Side-chain replacements in a minibinder against a head-tail adaptor protein

The target is a head-tail adaptor protein from Eubacteriales. Its site combines a helical stretch near the N-terminus with neighboring strands and loops.

Target sequence: MSSWEADLFALTYEDRMSVKRHVEKTDEETGISNFNESIPVLDNIPCALSQKNEPTIGGDFPSIISTHRIFARPENDIKAGDLISVKRFSRVYEFVASEPFYYVSHVEIPVEKKERL

Starting minibinder, 63 residues: MRRRFSRRFRRRLKRILKKIIKKLKRKLRELKKRRKNGSNEWLERQYRKVLRIVEKAVKELSQ

Co-folded model of the target and the binder:
């Protein structure tokens, strides 16, 4: 049974995320595992992408770091290392997930932007 | 469509939404107290957004 808070928060989710997860493939000759392949695990899930600028702590010079977080319904199973694409209108943003935090009302997913040059 | 609901249904829905408004306001007050001792800025903003949405819905049901 979902919480009334999760249902209400979902009314504000205007972005859509799609999630891929790396699968382990072990080389039989060397025994070395790698995670080169990914499979889709979630598609077109309502979410909210948020960017926050925060000052650094303990540095010699003042600086500002941009952090990105994704908020979604707490039923979404997200794992650290997941590849997340977020669609907002016609734009698509690519991220790598860190360990998510689960609450009754939502999941909070810290993400790092994938920069492709 | 807004005008397709019966008067009884609108009245019942309005009552339910007003109860939700009371719960949201209570949660927002609790978060404001915590803000003085710590921060959860996103969560407070989300409760405010949802409160606005529900209050608008009640207003529309009253017309």
């Amino acid at each position: 049974m979902s919480s009334w808070e999760a249902d209400l928060f979902a009314l504000t989710y205007e972005d859509r995320m799609s999630v891929k997860r790396h699968v382990e493939k072990t080389d039989e000759e060397t025994g070395i595992s790698n995670f080169n392949e990914s499979i889709p695990v979630l598609d077109n899930i309502p979410c909210a992408l948020s960017q926050k600028n925060e000052p650094t702590i303990g540095g010699d010079f003042p600086s500002i770091i941009s952090t990105h977080r994704i908020f979604a319904r707490p039923e979404n199973d997200i794992k650290a290392g997941d590849l997340i694409s977020v669609k907002r209108f016609s734009r698509v943003y690519e991220f790598v997930a860190s360990e998510p935090f689960y609450y009754v009302s939502h999941v909070e997913i810290p993400v790092e932007k994938k920069e492709r040059l | 469509m807004r005008r397709r609901f019966s008067r009884r249904f609108r009245r019942r829905l309005k009552r339910i939404l007003k109860k939700i408004i009371k719960k949201l306001k209570r949660k927002l007050r609790e978060l404001k107290k915590r803000r003085k001792n710590g921060s959860n800025e996103w969560l407070e903003r989300q409760y405010r957004k949802v409160l606005r949405i529900v209050e608008k819905a009640v207003k529309e049901l009253s017309q």

At the start, the binder's first helix meets target Trp4 and Glu5, while its second lies along target Glu5 to Thr12 and reaches Phe71 and His106. All structures and outcomes here are computed predictions, and real binding may differ. Every replacement is in the binder, and each variant is built on and compared with the best design so far, called the reference.

1. The first variant combines p.Tyr47His, p.Val50Tyr and p.Val54Gln in the second helix. Tyr47 hydrogen-bonds to target Glu5 and rests against Glu5 and Phe9, Val50 contacts target Leu8 and Phe9, and Val54 grazes Leu8. Predicted binding goes sharply downward, and the variant is dropped. The model cannot place it with confidence. A shorter ring at 47 or crowding at 50 could be responsible, but the effects cannot be separated.

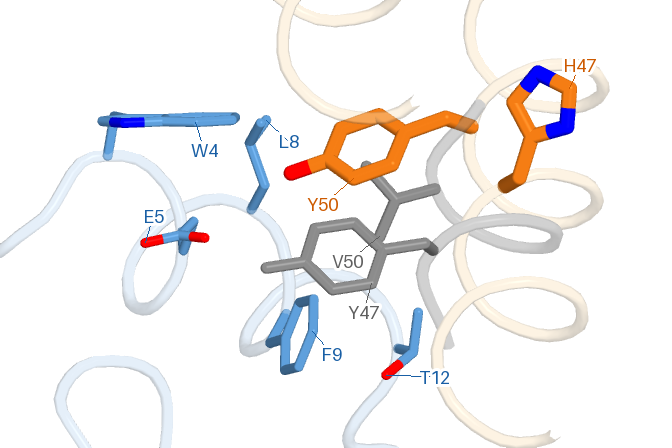
The p.Val50Tyr and p.Tyr47His replacements, overlaid on the earlier pose near target Glu5, Leu8 and Phe9, with old side chains gray, new ones orange and target residues blue. Dashes in these pictures mark polar contacts in a single prediction; the text counts only contacts that most of the models share.

2. Next come p.Lys27Met, p.Trp42Phe and p.Leu43Ile. Lys27, in the first helix, lies against target Trp4 and forms a salt bridge with Glu5. In the second helix, Trp42 contacts target Phe9, Phe71 and His106, and Leu43 touches Phe9. Per the model, binding falls far below the reference, which stays. No reliable pose emerges, and the lost charge, smaller ring and altered branching are all suspects.

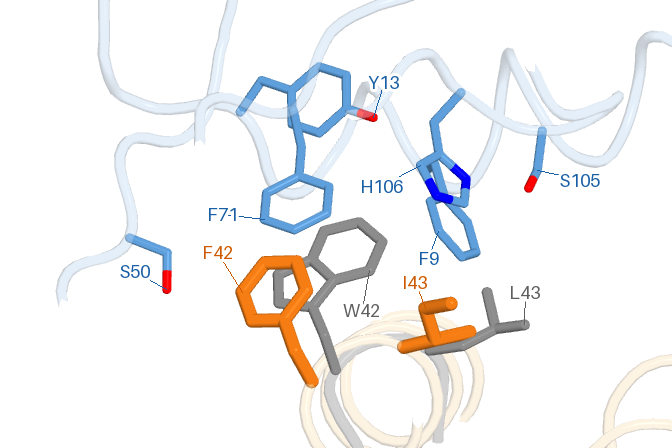
The p.Trp42Phe and p.Leu43Ile replacements near target Phe9, Phe71 and His106.

3. Here p.Trp42Phe is made alone, changing the ring that sits among target Phe9, Phe71 and His106. Computed binding deteriorates greatly, with no dependable pose, so Trp42 stays. This replacement could by itself account for variant 2. Aromatic character is apparently insufficient, and the broad indole may be needed to span these target rings.

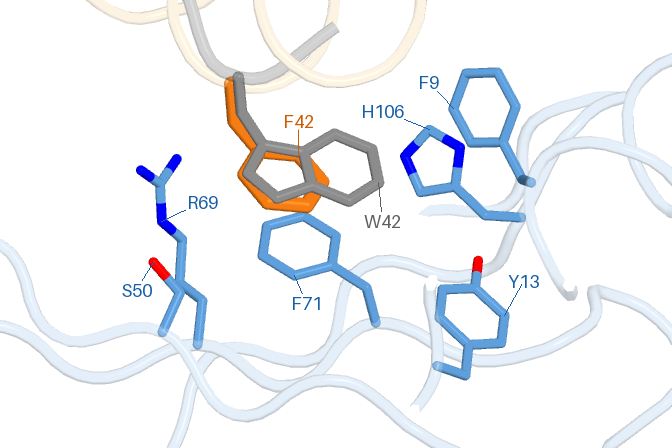
The p.Trp42Phe replacement with target Phe9, Tyr13, Phe71 and His106.

4. The replacement p.Leu24Ile alters a first-helix residue that leans on target Trp4. The model flags an affinity gain, and this variant becomes the reference. Ile24 touches the same tryptophan, so the contacts do not explain the gain, though branching nearer the backbone may fit the ring better.

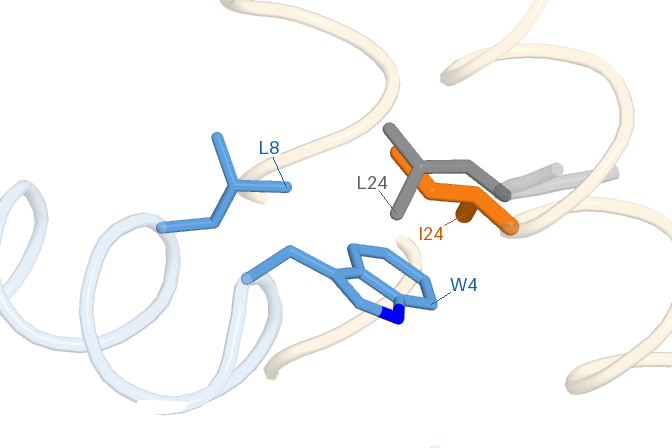
The p.Leu24Ile replacement beside target Trp4 and Leu8.

5. With p.Gln46Arg, a longer, charged side chain replaces a second-helix glutamine that contacts target Phe9 and hydrogen-bonds to Thr12. The predicted direction is downward, and the reference stands. Arg46 touches target Phe9 and Phe71 but lacks the Thr12 bond. Binder Trp42 leaves Phe9 and His106 for target Ser50, Gln51 and Lys52, and binder Ile24 loses Trp4. The cost probably lies in this rearrangement of the interface.

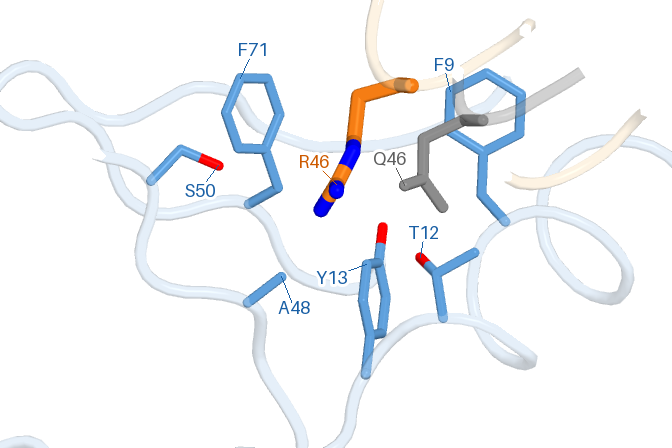
The p.Gln46Arg replacement near target Phe9, Thr12 and Phe71.

6. This variant joins p.Leu43Ile, p.Lys49Asp and p.Ile53His along the second helix, where the original residues contact target Phe9, Thr12 and Leu11, respectively. Modelled binding moves far down from the reference, and none of the three is kept. The complex has no trustworthy pose. Aspartate is short and a poor helix former, and histidine is a more polar partner for leucine, but no single cause is established.

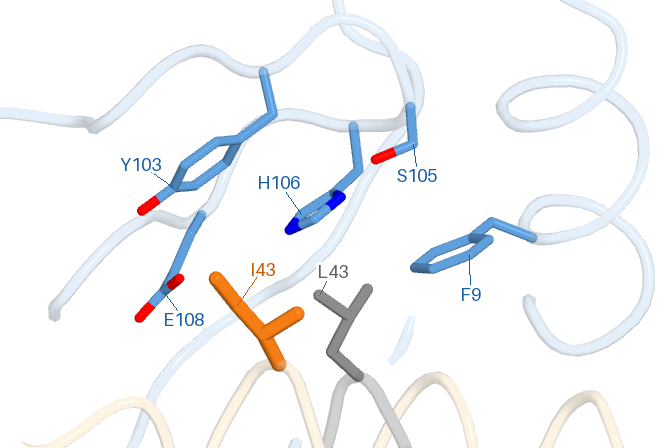
The p.Leu43Ile replacement near target Phe9 and His106.

7. The replacement p.Glu41Tyr puts a ring at a second-helix position that only brushes target Lys52. Predicted binding deteriorates, so Glu41 is retained. Tyr41 does lie against Lys52, and binder Ile20 gains target Leu8. However, binder Trp42 again abandons Phe9 and His106, moving toward target Ser50 and Gln51, while binder Ile24 loses Trp4. The new contacts seem a poor exchange for the old.

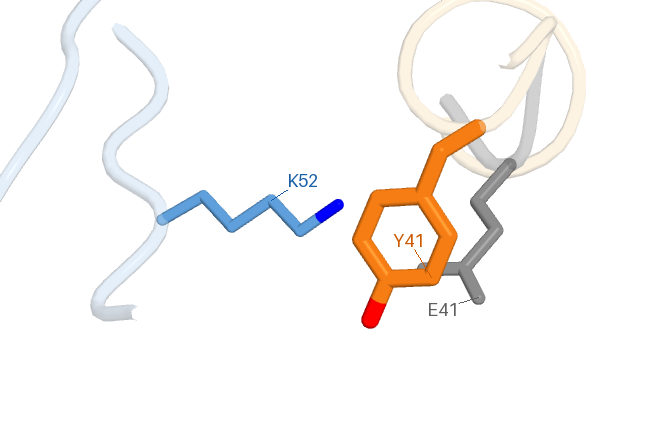
The p.Glu41Tyr replacement beside target Lys52.

8. In p.Lys27Ala, the lysine paired with target Glu5 is cut back to a methyl group. The model flags a large affinity loss, and the reference is unchanged. No convincing pose remains. Alanine suits a helix well, so the likelier cause is the missing charge and reach toward Glu5.

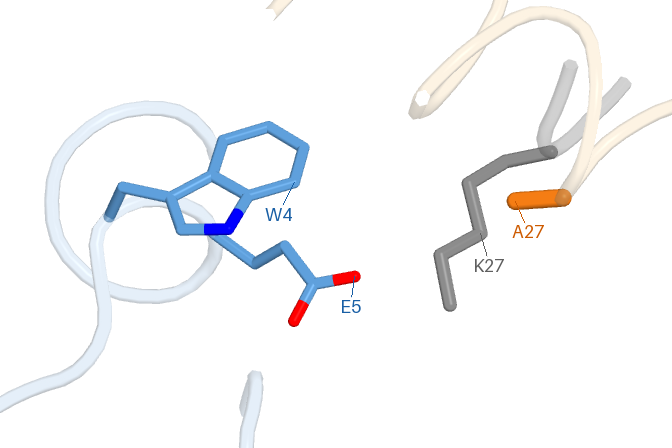
The p.Lys27Ala replacement near target Trp4 and Glu5.

9. The replacement p.Ile20Pro falls within the first helix, at a residue in only glancing contact with target Trp4 and Leu8. Computed binding heads steeply downward, without a credible pose, and the variant is discarded. Proline lacks a backbone amide hydrogen and probably distorts the helix that carries binder Ile24 and Lys27.

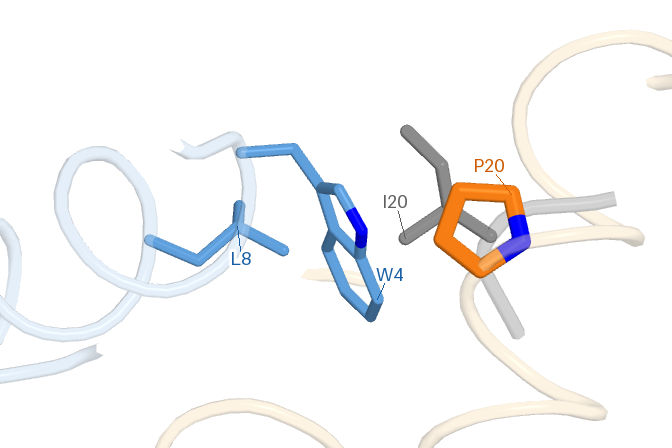
The p.Ile20Pro replacement near target Trp4 and Leu8.

10. With p.Trp42Asp, a small acid replaces the indole, which in this reference contacts target Phe9, Tyr13, Phe71 and His106. Per the model, binding drops far below the reference, so Trp42 is kept. The binder cannot be positioned reliably. As with phenylalanine, lost ring surface is the likely problem, perhaps compounded by a charge among aromatic groups.

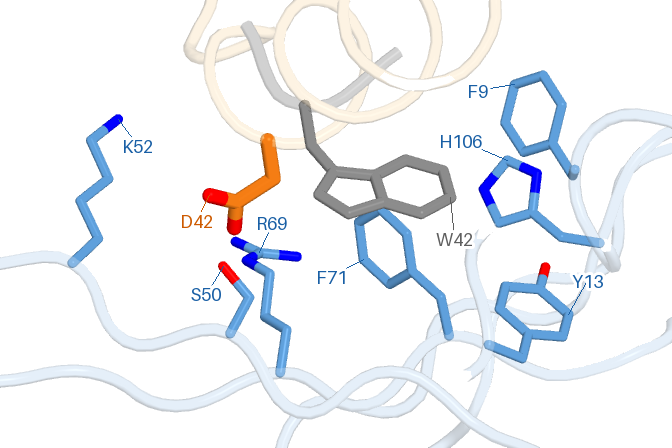
The p.Trp42Asp replacement with target Phe9, Tyr13, Phe71 and His106.

11. The replacement p.Gly38Trp adds a large side chain at the start of the second helix, where glycine makes no lasting target contact. Predicted binding improves greatly, and this variant becomes the reference. Trp38 hydrogen-bonds to target Ser50 and lies against Ser50, Gln51, Lys52, Thr67, His68 and Arg69. The indole probably suits these largely polar strands because it can cover the aliphatic parts of long side chains while offering a hydrogen-bond donor. Losing glycine may also steady the helix.

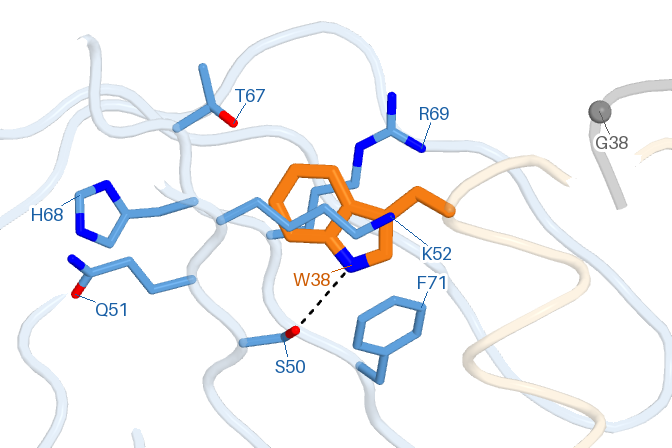
The p.Gly38Trp replacement, with the old binder overlaid on the new pose, near target Ser50, Lys52 and Arg69.

12. This variant combines p.Asn37Thr, p.Ser39Asn and p.Gln46Arg. Asn37, in the connecting loop, has no persistent target contact. In the second helix, Ser39 hydrogen-bonds to target Glu108, and Gln46 touches target Phe9 and bonds to Thr12. The model flags an affinity gain, and all three enter the reference. Thr37 remains uninvolved, while Asn39 contacts target Tyr103 and Glu108 and hydrogen-bonds to His106. Arg46 lies against Phe9 and Thr12 and hydrogen-bonds to Thr12, including its backbone. Arginine was unfavorable in variant 5, so Trp38 may now hold a pose that accommodates it, or its companions may supply the gain.

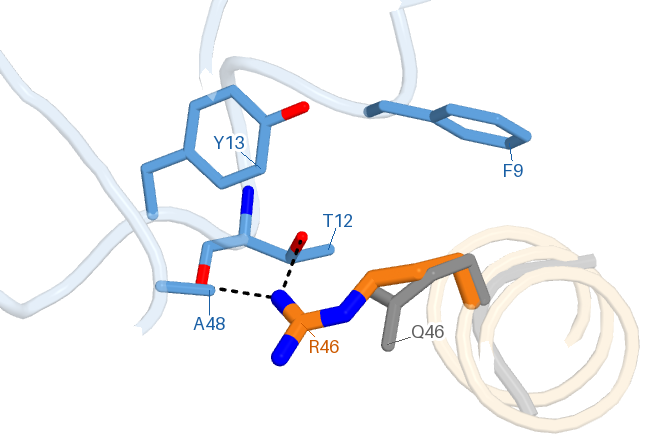
The p.Gln46Arg replacement near target Phe9, Thr12 and Tyr13.

13. The replacement p.Tyr47Lys exchanges the ring that contacts target Phe9 and hydrogen-bonds to Glu5 for a flexible cation. The predicted direction is sharply downward, and Tyr47 stays. No secure pose is found. Although lysine could in principle pair with Glu5, the position seems to need tyrosine's combination of ring and hydroxyl, which histidine in variant 1 also lacked.

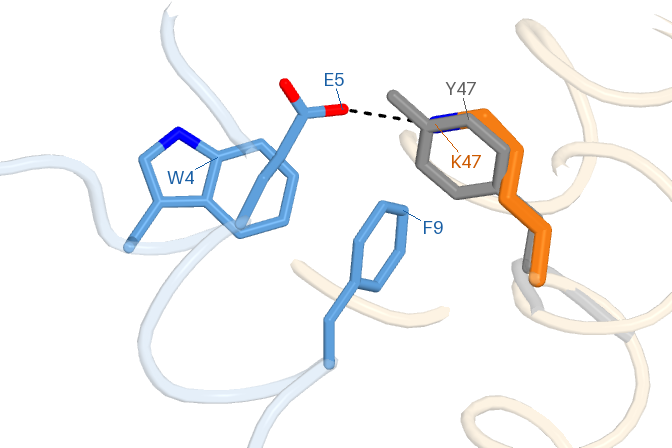
The p.Tyr47Lys replacement near target Glu5 and Phe9.

14. In p.Lys27Arg, another basic residue replaces the lysine that lies on target Trp4 and pairs with Glu5. Modelled binding moves neither up nor down appreciably, so the reference keeps lysine. Arg27 preserves both interactions. Set beside the alanine result, this suggests that a long, positive side chain matters more than its exact shape.

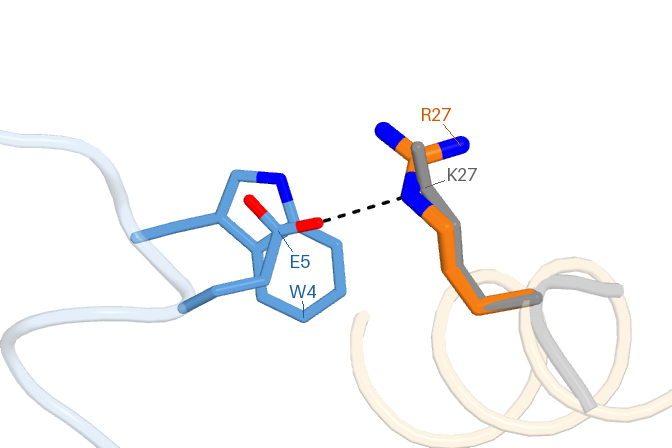
The p.Lys27Arg replacement with target Trp4 and Glu5.

15. The replacement p.Lys33His lies late in the first helix, where lysine has no regular target partner. Computed binding holds roughly steady, and the reference stands. His33 finds no partner either, which probably explains the indifference.

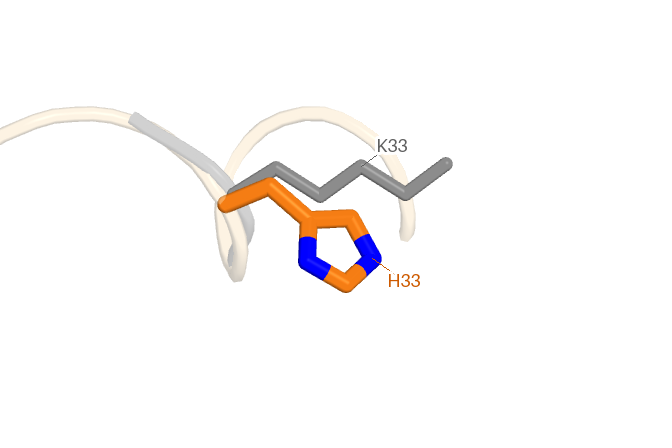
The p.Lys33His replacement, with no target residue close enough to draw.

16. This variant brings together p.Lys23Ala, p.Glu41Met and p.Val50Leu. Lys23 in the first helix contacts target Trp4, Glu41 now forms a salt bridge with target Lys52, and Val50 rests on target Leu8 and Phe9. The model flags an affinity loss, and the variant is set aside. Ala23 still touches Trp4, Leu50 adds target Thr12 to its contacts, and binder Lys49 gains a salt bridge with target Glu14. Met41, however, barely reaches Lys52. Losing that charge pair is a plausible cause, though the replacements are not tested separately.

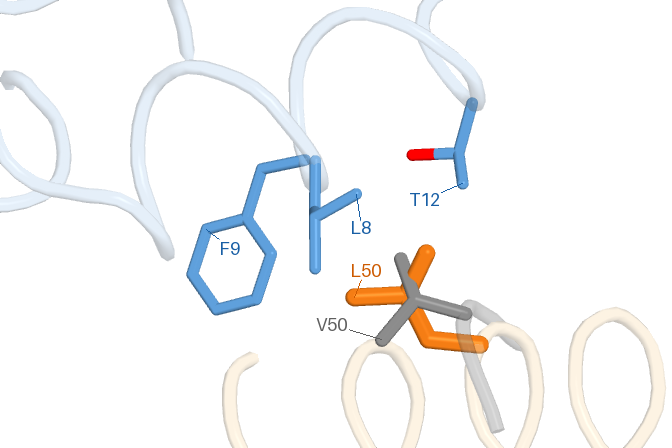
The p.Val50Leu replacement near target Leu8, Phe9 and Thr12.

The best design overall is variant 12, carrying p.Leu24Ile, p.Asn37Thr, p.Gly38Trp, p.Ser39Asn and p.Gln46Arg. It is predicted to bind far better than the starting design, with a confidently modelled interface.

Final sequence: MRRRFSRRFRRRLKRILKKIIKKIKRKLRELKKRRKTWNNEWLERRYRKVLRIVEKAVKELSQ

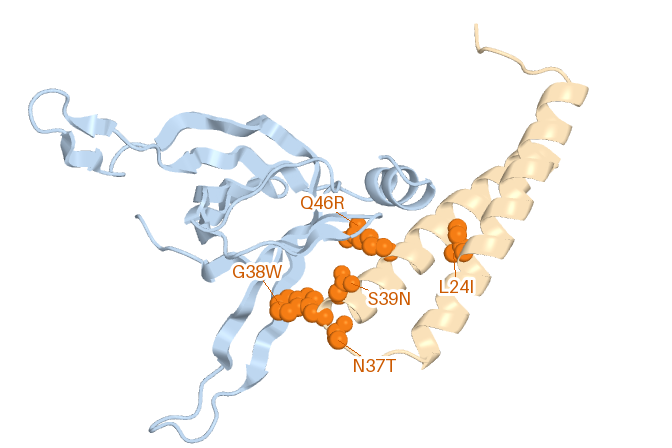
The whole final complex, with the target pale blue, the binder pale orange and side chains that differ from the start as orange spheres.

For this target, the predictions favor tryptophan at two binder positions: 42, among target Phe9, Tyr13, Phe71 and His106, and 38, across the strands bearing target Ser50 and Arg69. Around target Trp4, Glu5 and Phe9, they favor isoleucine at binder position 24, lysine or arginine at 27 and tyrosine at 47. Binder Glu41 facing target Lys52, Asn39 facing His106, Arg46 facing Thr12, and the aliphatic Leu43 and Val50 on Phe9 are reasonable to retain, although their individual contributions are less certain. The predictions argue against shrinking binder residues 27 or 42, removing the ring at 47, placing proline at 20, or adding contacts at the price of pulling binder Trp42 off target Phe9 and His106.